# Reading a minibinder's interface with het-e4s

The target is the beta transducin-like protein het-e4s from the fungal group Leotiomyceta, possibly just one domain of it. The binding site lies mostly along a helical stretch near the start of the chain, where hydrophobic side chains sit among polar ones.

Target sequence: MGPEHTSTLNTVNNLGILYADQGKMAEAEAMYRRALEGYEKAWGPEHTSTLDTVNNMGVLYKNQGMMAEAEAMYRRALEGYEKAWGPEHPSTLGTVNNLGNLYKDQGKMAEAEALFRQVRNEKS

The binder is a helical minibinder of 90 residues.

Starting sequence: SARDRRINRQALRTIAGAAKALKEARALHAAGTTTEAEDQKTLEDLLYYYLQVHSFLKKAKDPEVRRRLKETRDALTRMILKYVAKLASY

Predicted structure:
């Protein structure tokens, strides 16, 4: 058990969301990193609470124009959500949408289309 | 649509719950007699409602419901930050 209780980690992550909504990007990132470290130690890097924080970091990085960092976070979250819940789960589909939109914003239309096609084929 | 009306009703219930939580938090803050543990619990309660309001702002389409959600979010934000500052002083 690390120095932070899991209920404390949830509070830290939730403050990250609030700071991001307020445009306080440095504060949001600090909170997400604390929560991520604690979740990884308590539950491992693929636990869904860990992945929720990873996805939130992806959104934060995208809003700052840090596209490579955002892509890395979304890919990690997507891989974990697919393993945990499969391709049709709302969290998986939400992350697919985030990553697809990130590709579209960069003009990477082929990558966006390939991503969406992969999800459709896994449904069949 | 029926789904839209359900979302709006759920959002209005969340607004009412948040208003009650805010009233309680303001009273406790003003009294100044709470412990660190009690303040931590209040912060957790306020953040619970913040996340529900945050989620409904992604779903709700009715402009009046959205306006009330934003007002509630802003009120929650102000009180949450007061509790963050108070907890930092322990």
């Amino acid at each position: 058990m690390g120095p932070e209780h899991t209920s404390t980690l949830n509070t830290v992550n939730n403050l990250g969301i609030l700071y991001a909504d307020q445009g306080k990007m440095a504060e949001a990132e600090a909170m997400y990193r604390r929560a991520l470290e604690g979740y990884e130690k308590a539950w491992g890097p693929e636990h869904t609470s860990t992945l929720d924080t990873v996805n939130n970091m992806g959104v934060l990085y995208k809003n700052q124009g840090m596209m490579a960092e955002a892509e890395a976070m979304y890919r990690r979250a997507l891989e974990g959500y697919e393993k945990a819940w499969g391709p049709e789960h709302p969290s998986t589909l939400g992350t697919v949408n985030n990553l697809g939109n990130l590709y579209k914003d960069q003009g990477k239309m082929a990558e966006a289309e390939a991503l969406f096609r992969q999800v459709r084929n896994e449904k069949s | 649509s029926a789904r839209d009306r359900r979302i709006n009703r759920q959002a209005l219930r969340t607004i009412a719950g948040a208003a009650k939580a805010l009233k309680e938090a303001r009273a406790l803050h003003a009294a100044g007699t709470t412990t660190e543990a009690e303040d931590q619990k209040t912060l957790e309660d306020l953040l619970y409602y913040y996340l529900q309001v945050h989620s409904f702002l992604k779903k709700a389409k009715d402009p009046e419901v959205r306006r009330r959600l934003k007002e509630t979010r802003d009120a929650l934000t102000r009180m949450i930050l007061k509790y963050v500052a108070k907890l930092a002083s322990y």

Nothing here has been measured: every structure and every effect on binding is a computed prediction.

At the start, the binder's second helix sets L47 against target N14 and L15, Y50 against L18 and D21, L51 against N14 and I17, and H54 against I17. Both Y50 and H54 hydrogen-bond to target D21. From the third helix, T77, I80 and V84 meet target Q22, L18 and L15, respectively.

Each variant makes swaps in the binder and is compared with the template, the best design so far.

## The two helices facing the site

How would you characterise the impact of H to F at position 54, together with V to W at position 84, on the bound state? The bound state is predicted to be destabilised. Phenylalanine cannot make histidine's hydrogen bond to target D21, and tryptophan is much bulkier than the valine beside target L15. Either could matter, but the variant has no reliable placement to inspect.

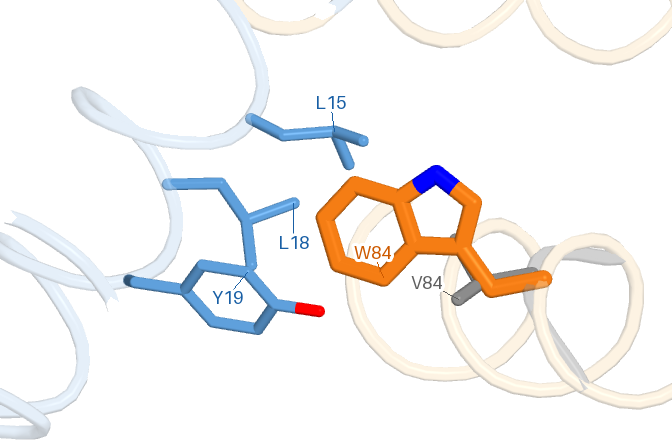
V to W at position 84, laid onto the template's pose, with the old side chain gray, the new one orange and target L15, L18 and Y19 blue. Dashes in these pictures mark polar contacts in a single prediction; the text goes by what most predictions agree on, which may be fewer bonds.

How do L to S at position 51 and I to Y at position 80 alter the way the binder recognises the target? Predicted recognition worsens greatly. Serine offers target N14 and I17 less surface than leucine, while tyrosine may crowd target L18. These remain inferences, since the new binding geometry is uncertain.

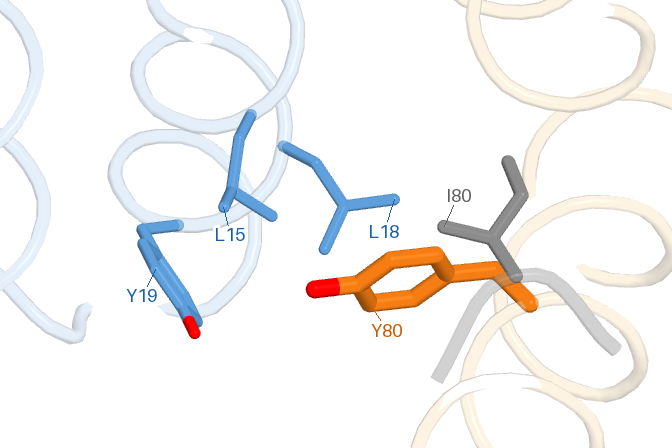
I to Y at position 80, with target L15, L18 and Y19.

Do Q to T at position 40 and V to M at position 84 do anything to binding at all? Yes, they are predicted to weaken it. Binder Q40 only grazes target T11, whereas V84 rests on target L15, where a longer side chain may fit poorly. The modelled complex is unreliable, and this pair alone cannot assign blame.

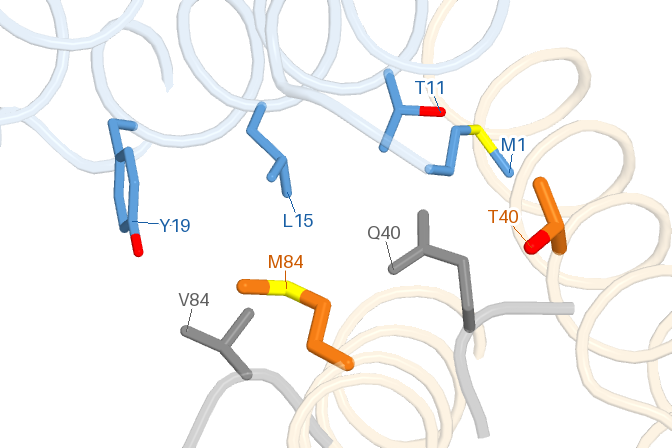
V to M at position 84 and Q to T at position 40, with target M1, T11, L15 and Y19.

Can you tell whether L to S at position 47 and T to N at position 77 compromise binding? Yes, predicted binding is severely compromised, and no dependable pose emerges. Serine removes most of the hydrocarbon that covers target N14 and L15, a plausible cost, though the swap beside target Q22 may contribute too.

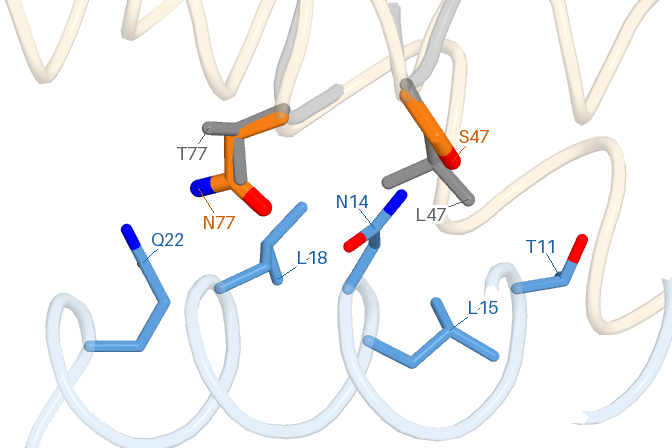
L to S at position 47 and T to N at position 77, laid onto the template's pose, with target N14, L15 and Q22.

What do Q to M at position 40 and Y to N at position 48, both on the second helix, do to the bound state? The modelled bound state is greatly stabilised, and this variant becomes the template. The contacts explain little. M40 brushes target T11 as glutamine did, N48 just reaches target N14 where tyrosine had no lasting partner, and binder H54 loses its contact with target I17. Credit belongs to the pair.

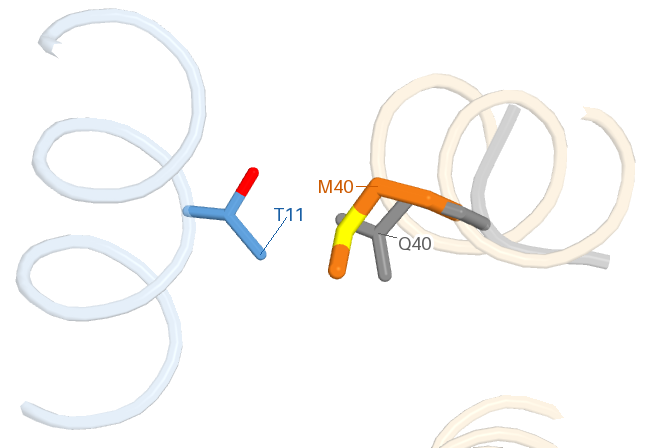
Q to M at position 40, with target T11.

## Around target T11, N14 and L15

How does recognition respond to E to D at position 44 and V to I at position 84? It is predicted to worsen sharply. Binder E44 lightly touches target S7 and T11, whereas D44 hydrogen-bonds to T11, and I84 keeps valine's contact with target L15. The contacts do not explain the loss, but notice that conservative swaps and a new hydrogen bond guarantee nothing.

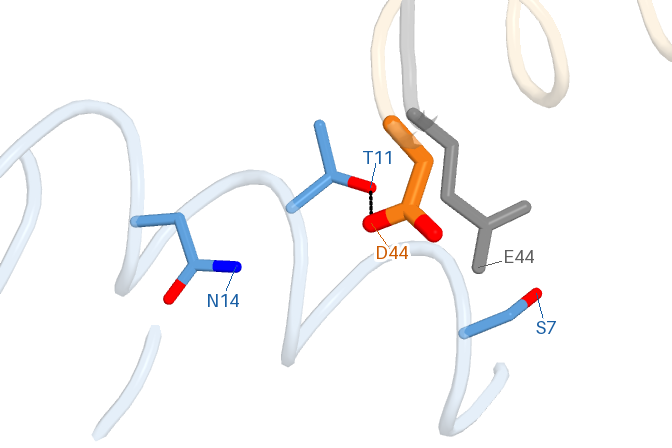
E to D at position 44, with target S7, T11 and N14.

Do L to Y at position 47 and V to T at position 84 make any difference to binding? Yes, they greatly weaken predicted binding. The binder shifts on the target: Y47 trades L18 for T11, and T84 leaves L15 for Y19, E27 and M31, hydrogen-bonding to Y19. Binder E36 gains a salt bridge to target R34, but Y50 loses its hydrogen bond to target D21. The new contacts apparently cannot replace the original fit.

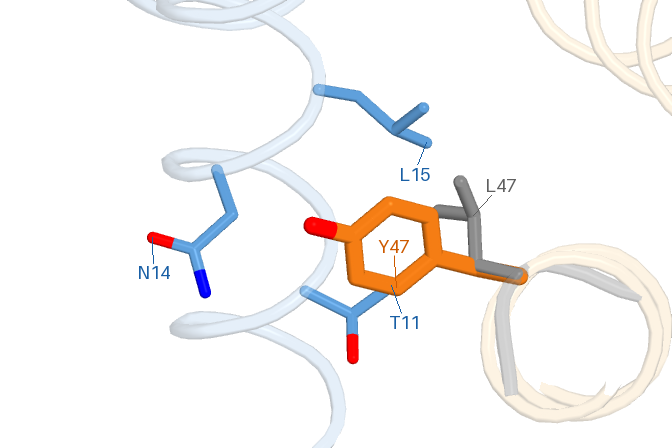
L to Y at position 47, with the template laid onto the variant's pose beside target T11, N14 and L15.

Would you say L to F at position 47 compromises binding? No, predicted binding is intact, though no better, so leucine stays. Phenylalanine covers the same target N14, L15 and L18, with some contacts rearranged nearby. This patch seems to accept either hydrophobic shape.

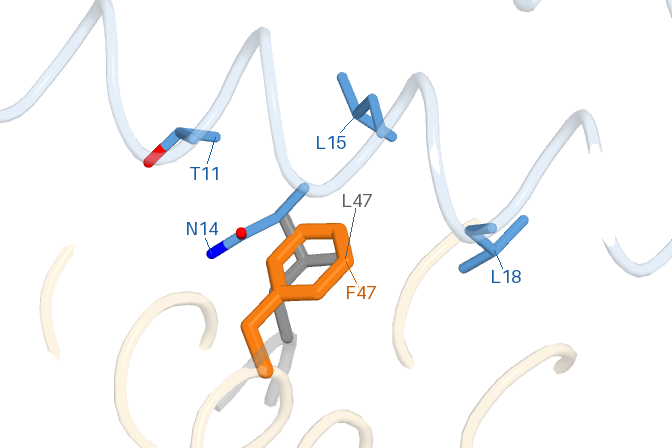
L to F at position 47, with target T11, N14, L15 and L18.

How would you describe the effect of V to M at position 84, alone, on the bound state? The computed bound state is strongly destabilised. Methionine still meets target L15, so the loss is not simply a missing contact. Its longer, more flexible chain probably suits this spot less well than compact valine, consistent with the earlier losses involving larger residues here.

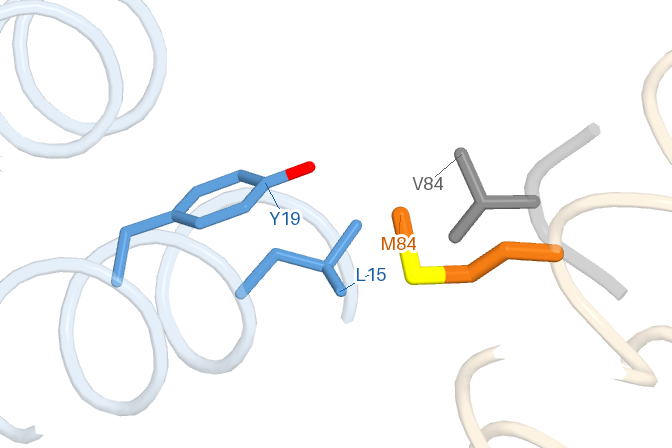
V to M at position 84, with target L15 and Y19.

How does N to E at position 48 alter recognition? Predicted recognition is essentially unchanged, and the template keeps asparagine. Glutamate gives up the faint contact with target N14, which suggests that this contact is worth little.

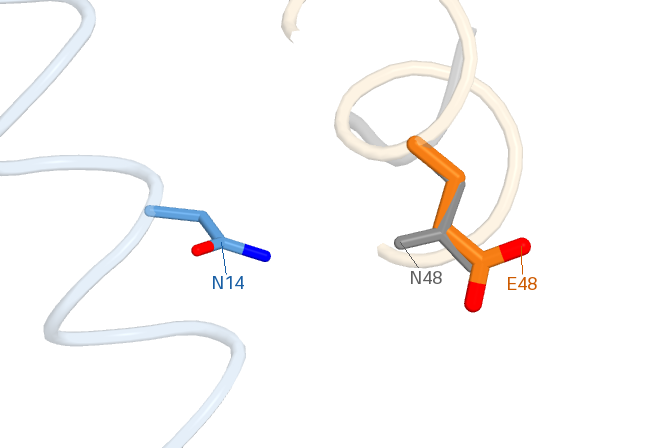
N to E at position 48, with target N14.

Does E to L at position 44 do anything to binding? Yes, it is predicted to weaken it greatly. Leucine lies against target S7 and T11, which glutamate only skims. Covering their hydroxyl groups with hydrocarbon may be costly. The aspartate variant also fares badly, so length may matter alongside polarity, although that variant carries a second swap.

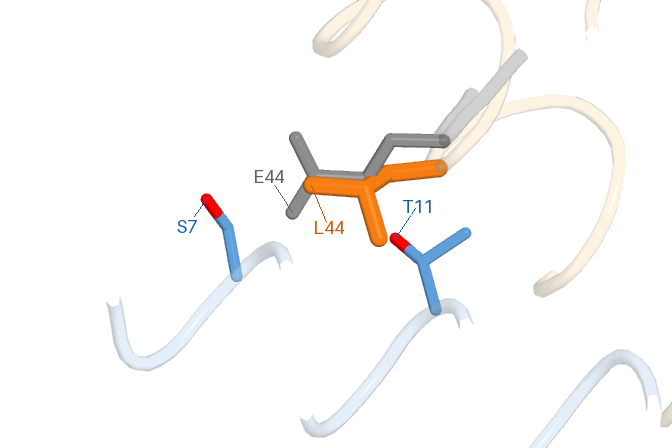
E to L at position 44, with target S7 and T11.

## Around target I17, L18 and D21

Does L to E at position 51 compromise binding? No, binding is expected to hold about level, and the template is retained. Glutamate keeps target N14 but releases I17, which binder Y50 and H54 take up, while N48 hydrogen-bonds to N14. These gains may offset the contacts lost here and at target T11, L15 and D21.

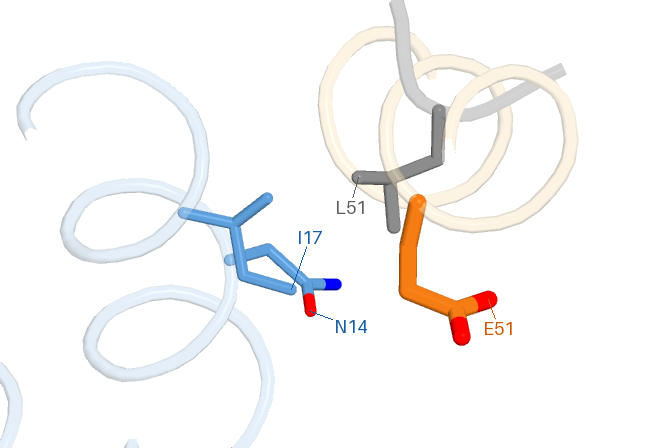
L to E at position 51, with target N14 and I17.

What is the impact of L to T at position 47 and T to H at position 77 on the bound state? It is predicted to be heavily destabilised, with no trustworthy placement of the binder. Threonine is probably too short to span target N14, L15 and L18 as leucine does. Histidine also adds bulk near target L18 and Q22, so the cause may be shared.

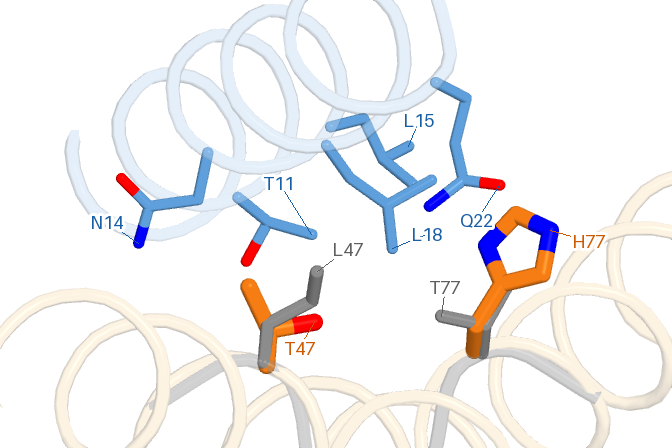
L to T at position 47 and T to H at position 77, laid onto the template's pose, with target N14, L15, L18 and Q22.

How does H to R at position 54 alter the way the binder recognises the target? Predicted recognition improves, and this variant becomes the template. Histidine rests against target D21, whereas arginine forms a salt bridge with it and also lies along target I17. The likely advantage is that one side chain suits both neighbours, offering a hydrocarbon stem to isoleucine and a positive tip to aspartate.

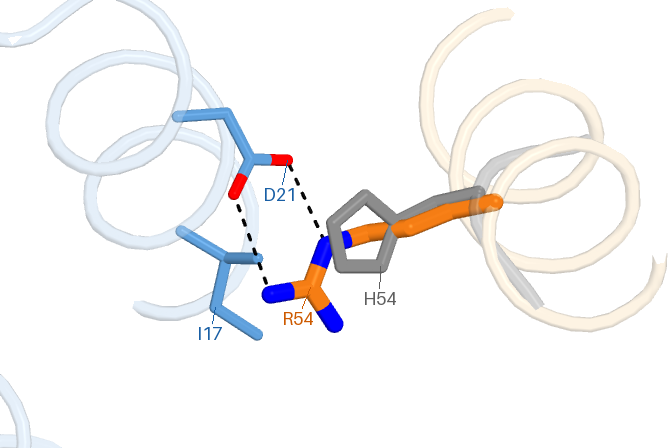
H to R at position 54, with target I17 and D21.

With arginine in place, does L to F at position 47 do anything to binding? Not really: it is predicted to be neutral, and leucine stays. The ring keeps target N14, L15 and L18 and adds T11, while binder L51 loses touch with N14. Wider reach brings no evident gain.

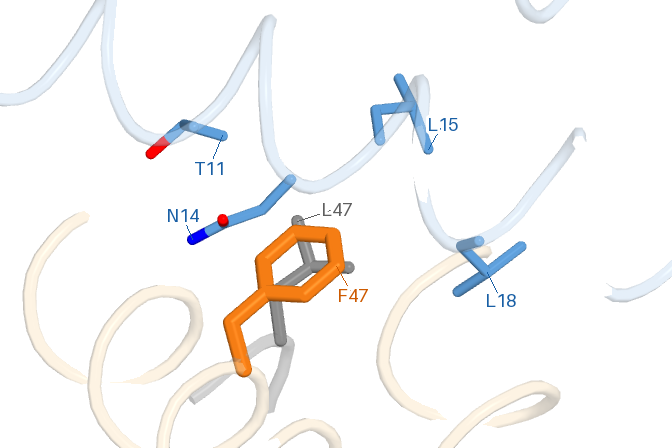
L to F at position 47, beside target T11, N14, L15 and L18.

Can you tell whether Y to F at position 50 and R to Y at position 54 compromise binding? Yes, predicted binding is compromised. Both new rings touch target I17 and D21, but the hydrogen bond and salt bridge to D21 disappear, and binder L47 loses target L18. Leaving that carboxylate without its polar partners is a likely cost, though the two swaps cannot be separated.

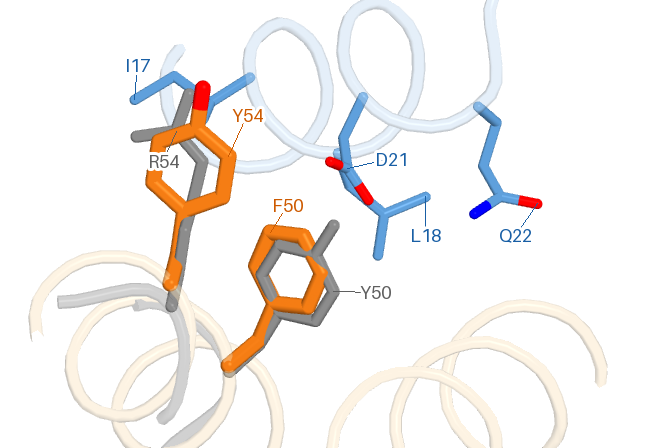
Y to F at position 50 and R to Y at position 54, with target I17, L18, D21 and Q22.

## The rim and the outer surface

How would you characterise the effect of H to F at position 29 and Q to R at position 52 on the bound state? The modelled bound state is about as stable as before, and neither swap is kept. These positions, on the first and second helices, have no persistent target contact before or after.

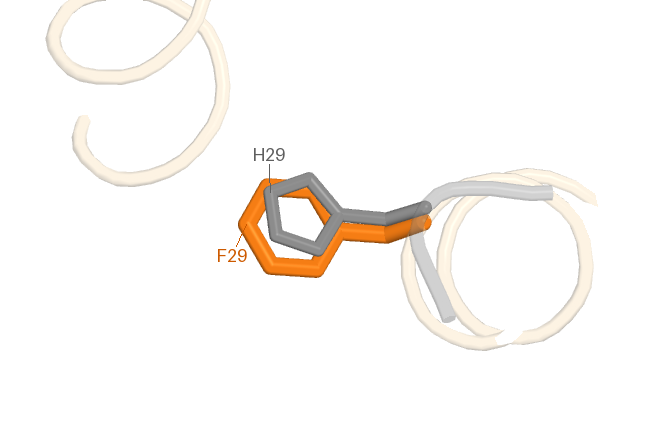
H to F at position 29, with no target residue near enough to draw.

How does L to H at position 81, on the third helix, affect recognition? Predicted recognition is about the same, so leucine remains. Glancing contacts with target Y19 and K24 give way to a hydrogen bond with target Q22. At the rim, such a bond may merely replace one made with water.

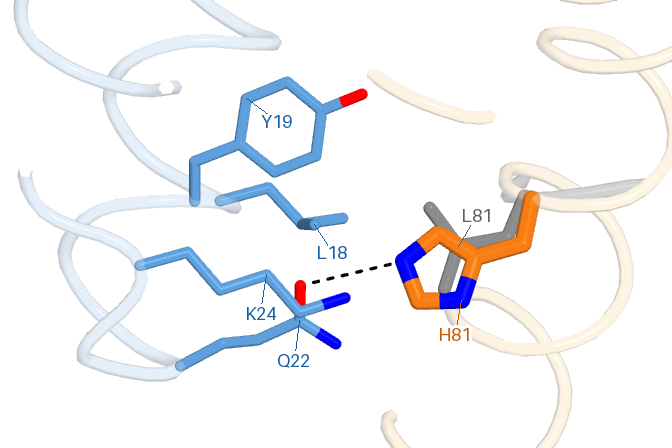
L to H at position 81, with target L18, Y19, Q22 and K24.

Do T to N at position 33 and N to H at position 48 change binding at all? Not really: the predicted effect is neutral, and the template stands. Loop position 33 makes no steady contact with the target either way, and histidine drops only asparagine's slight touch on target N14.

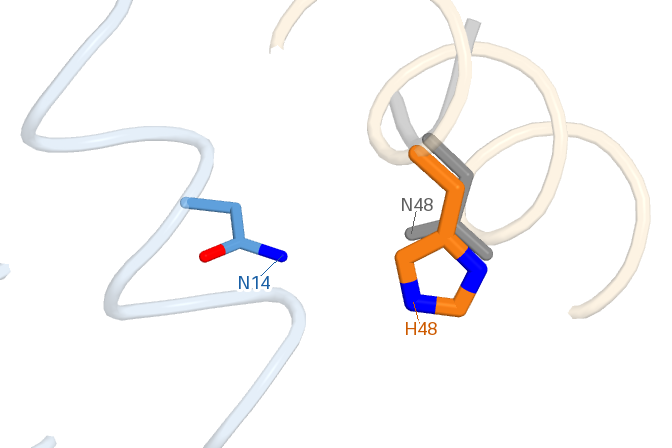
N to H at position 48, with target N14.

## The interface as a whole

The best design carries Q to M at position 40, Y to N at position 48 and H to R at position 54. It is predicted to bind far better than the start, with a confidently modelled interface.

Final sequence: SARDRRINRQALRTIAGAAKALKEARALHAAGTTTEAEDMKTLEDLLNYYLQVRSFLKKAKDPEVRRRLKETRDALTRMILKYVAKLASY

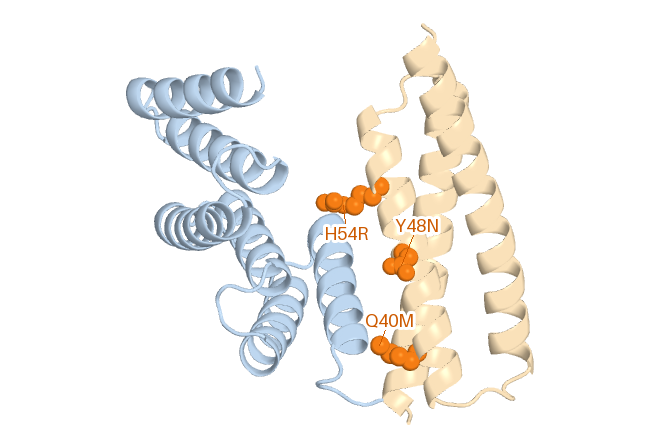
The final complex, with the target pale blue, the binder pale orange and side chains that differ from the start as orange spheres.

What, then, does this target want? The predictions favour hydrophobic cover for target L15 and L18, supplied by binder L47, Y50, I80 and V84 with help from T77. Binder M40 and L43 extend that cover to target T11, and M40 also reaches target M1. Position 47 accepts leucine or phenylalanine, while position 84 does best with valine among the residues tried. Beside target D21, the predictions favour polar partners: tyrosine's hydroxyl at position 50 and arginine's charge at position 54.

Binder position 44 is best left as glutamate despite its light contacts. Position 51 accepts leucine or glutamate, and position 48 does about equally well with asparagine, glutamate or histidine.

The clearest things to avoid are methionine at position 84 and leucine at position 44, each costly alone in the predictions. Paired swaps also caution against hydroxyl-bearing residues at position 47 and against removing the polar partners of target D21. An added contact or hydrogen bond is not enough by itself to expect stronger binding.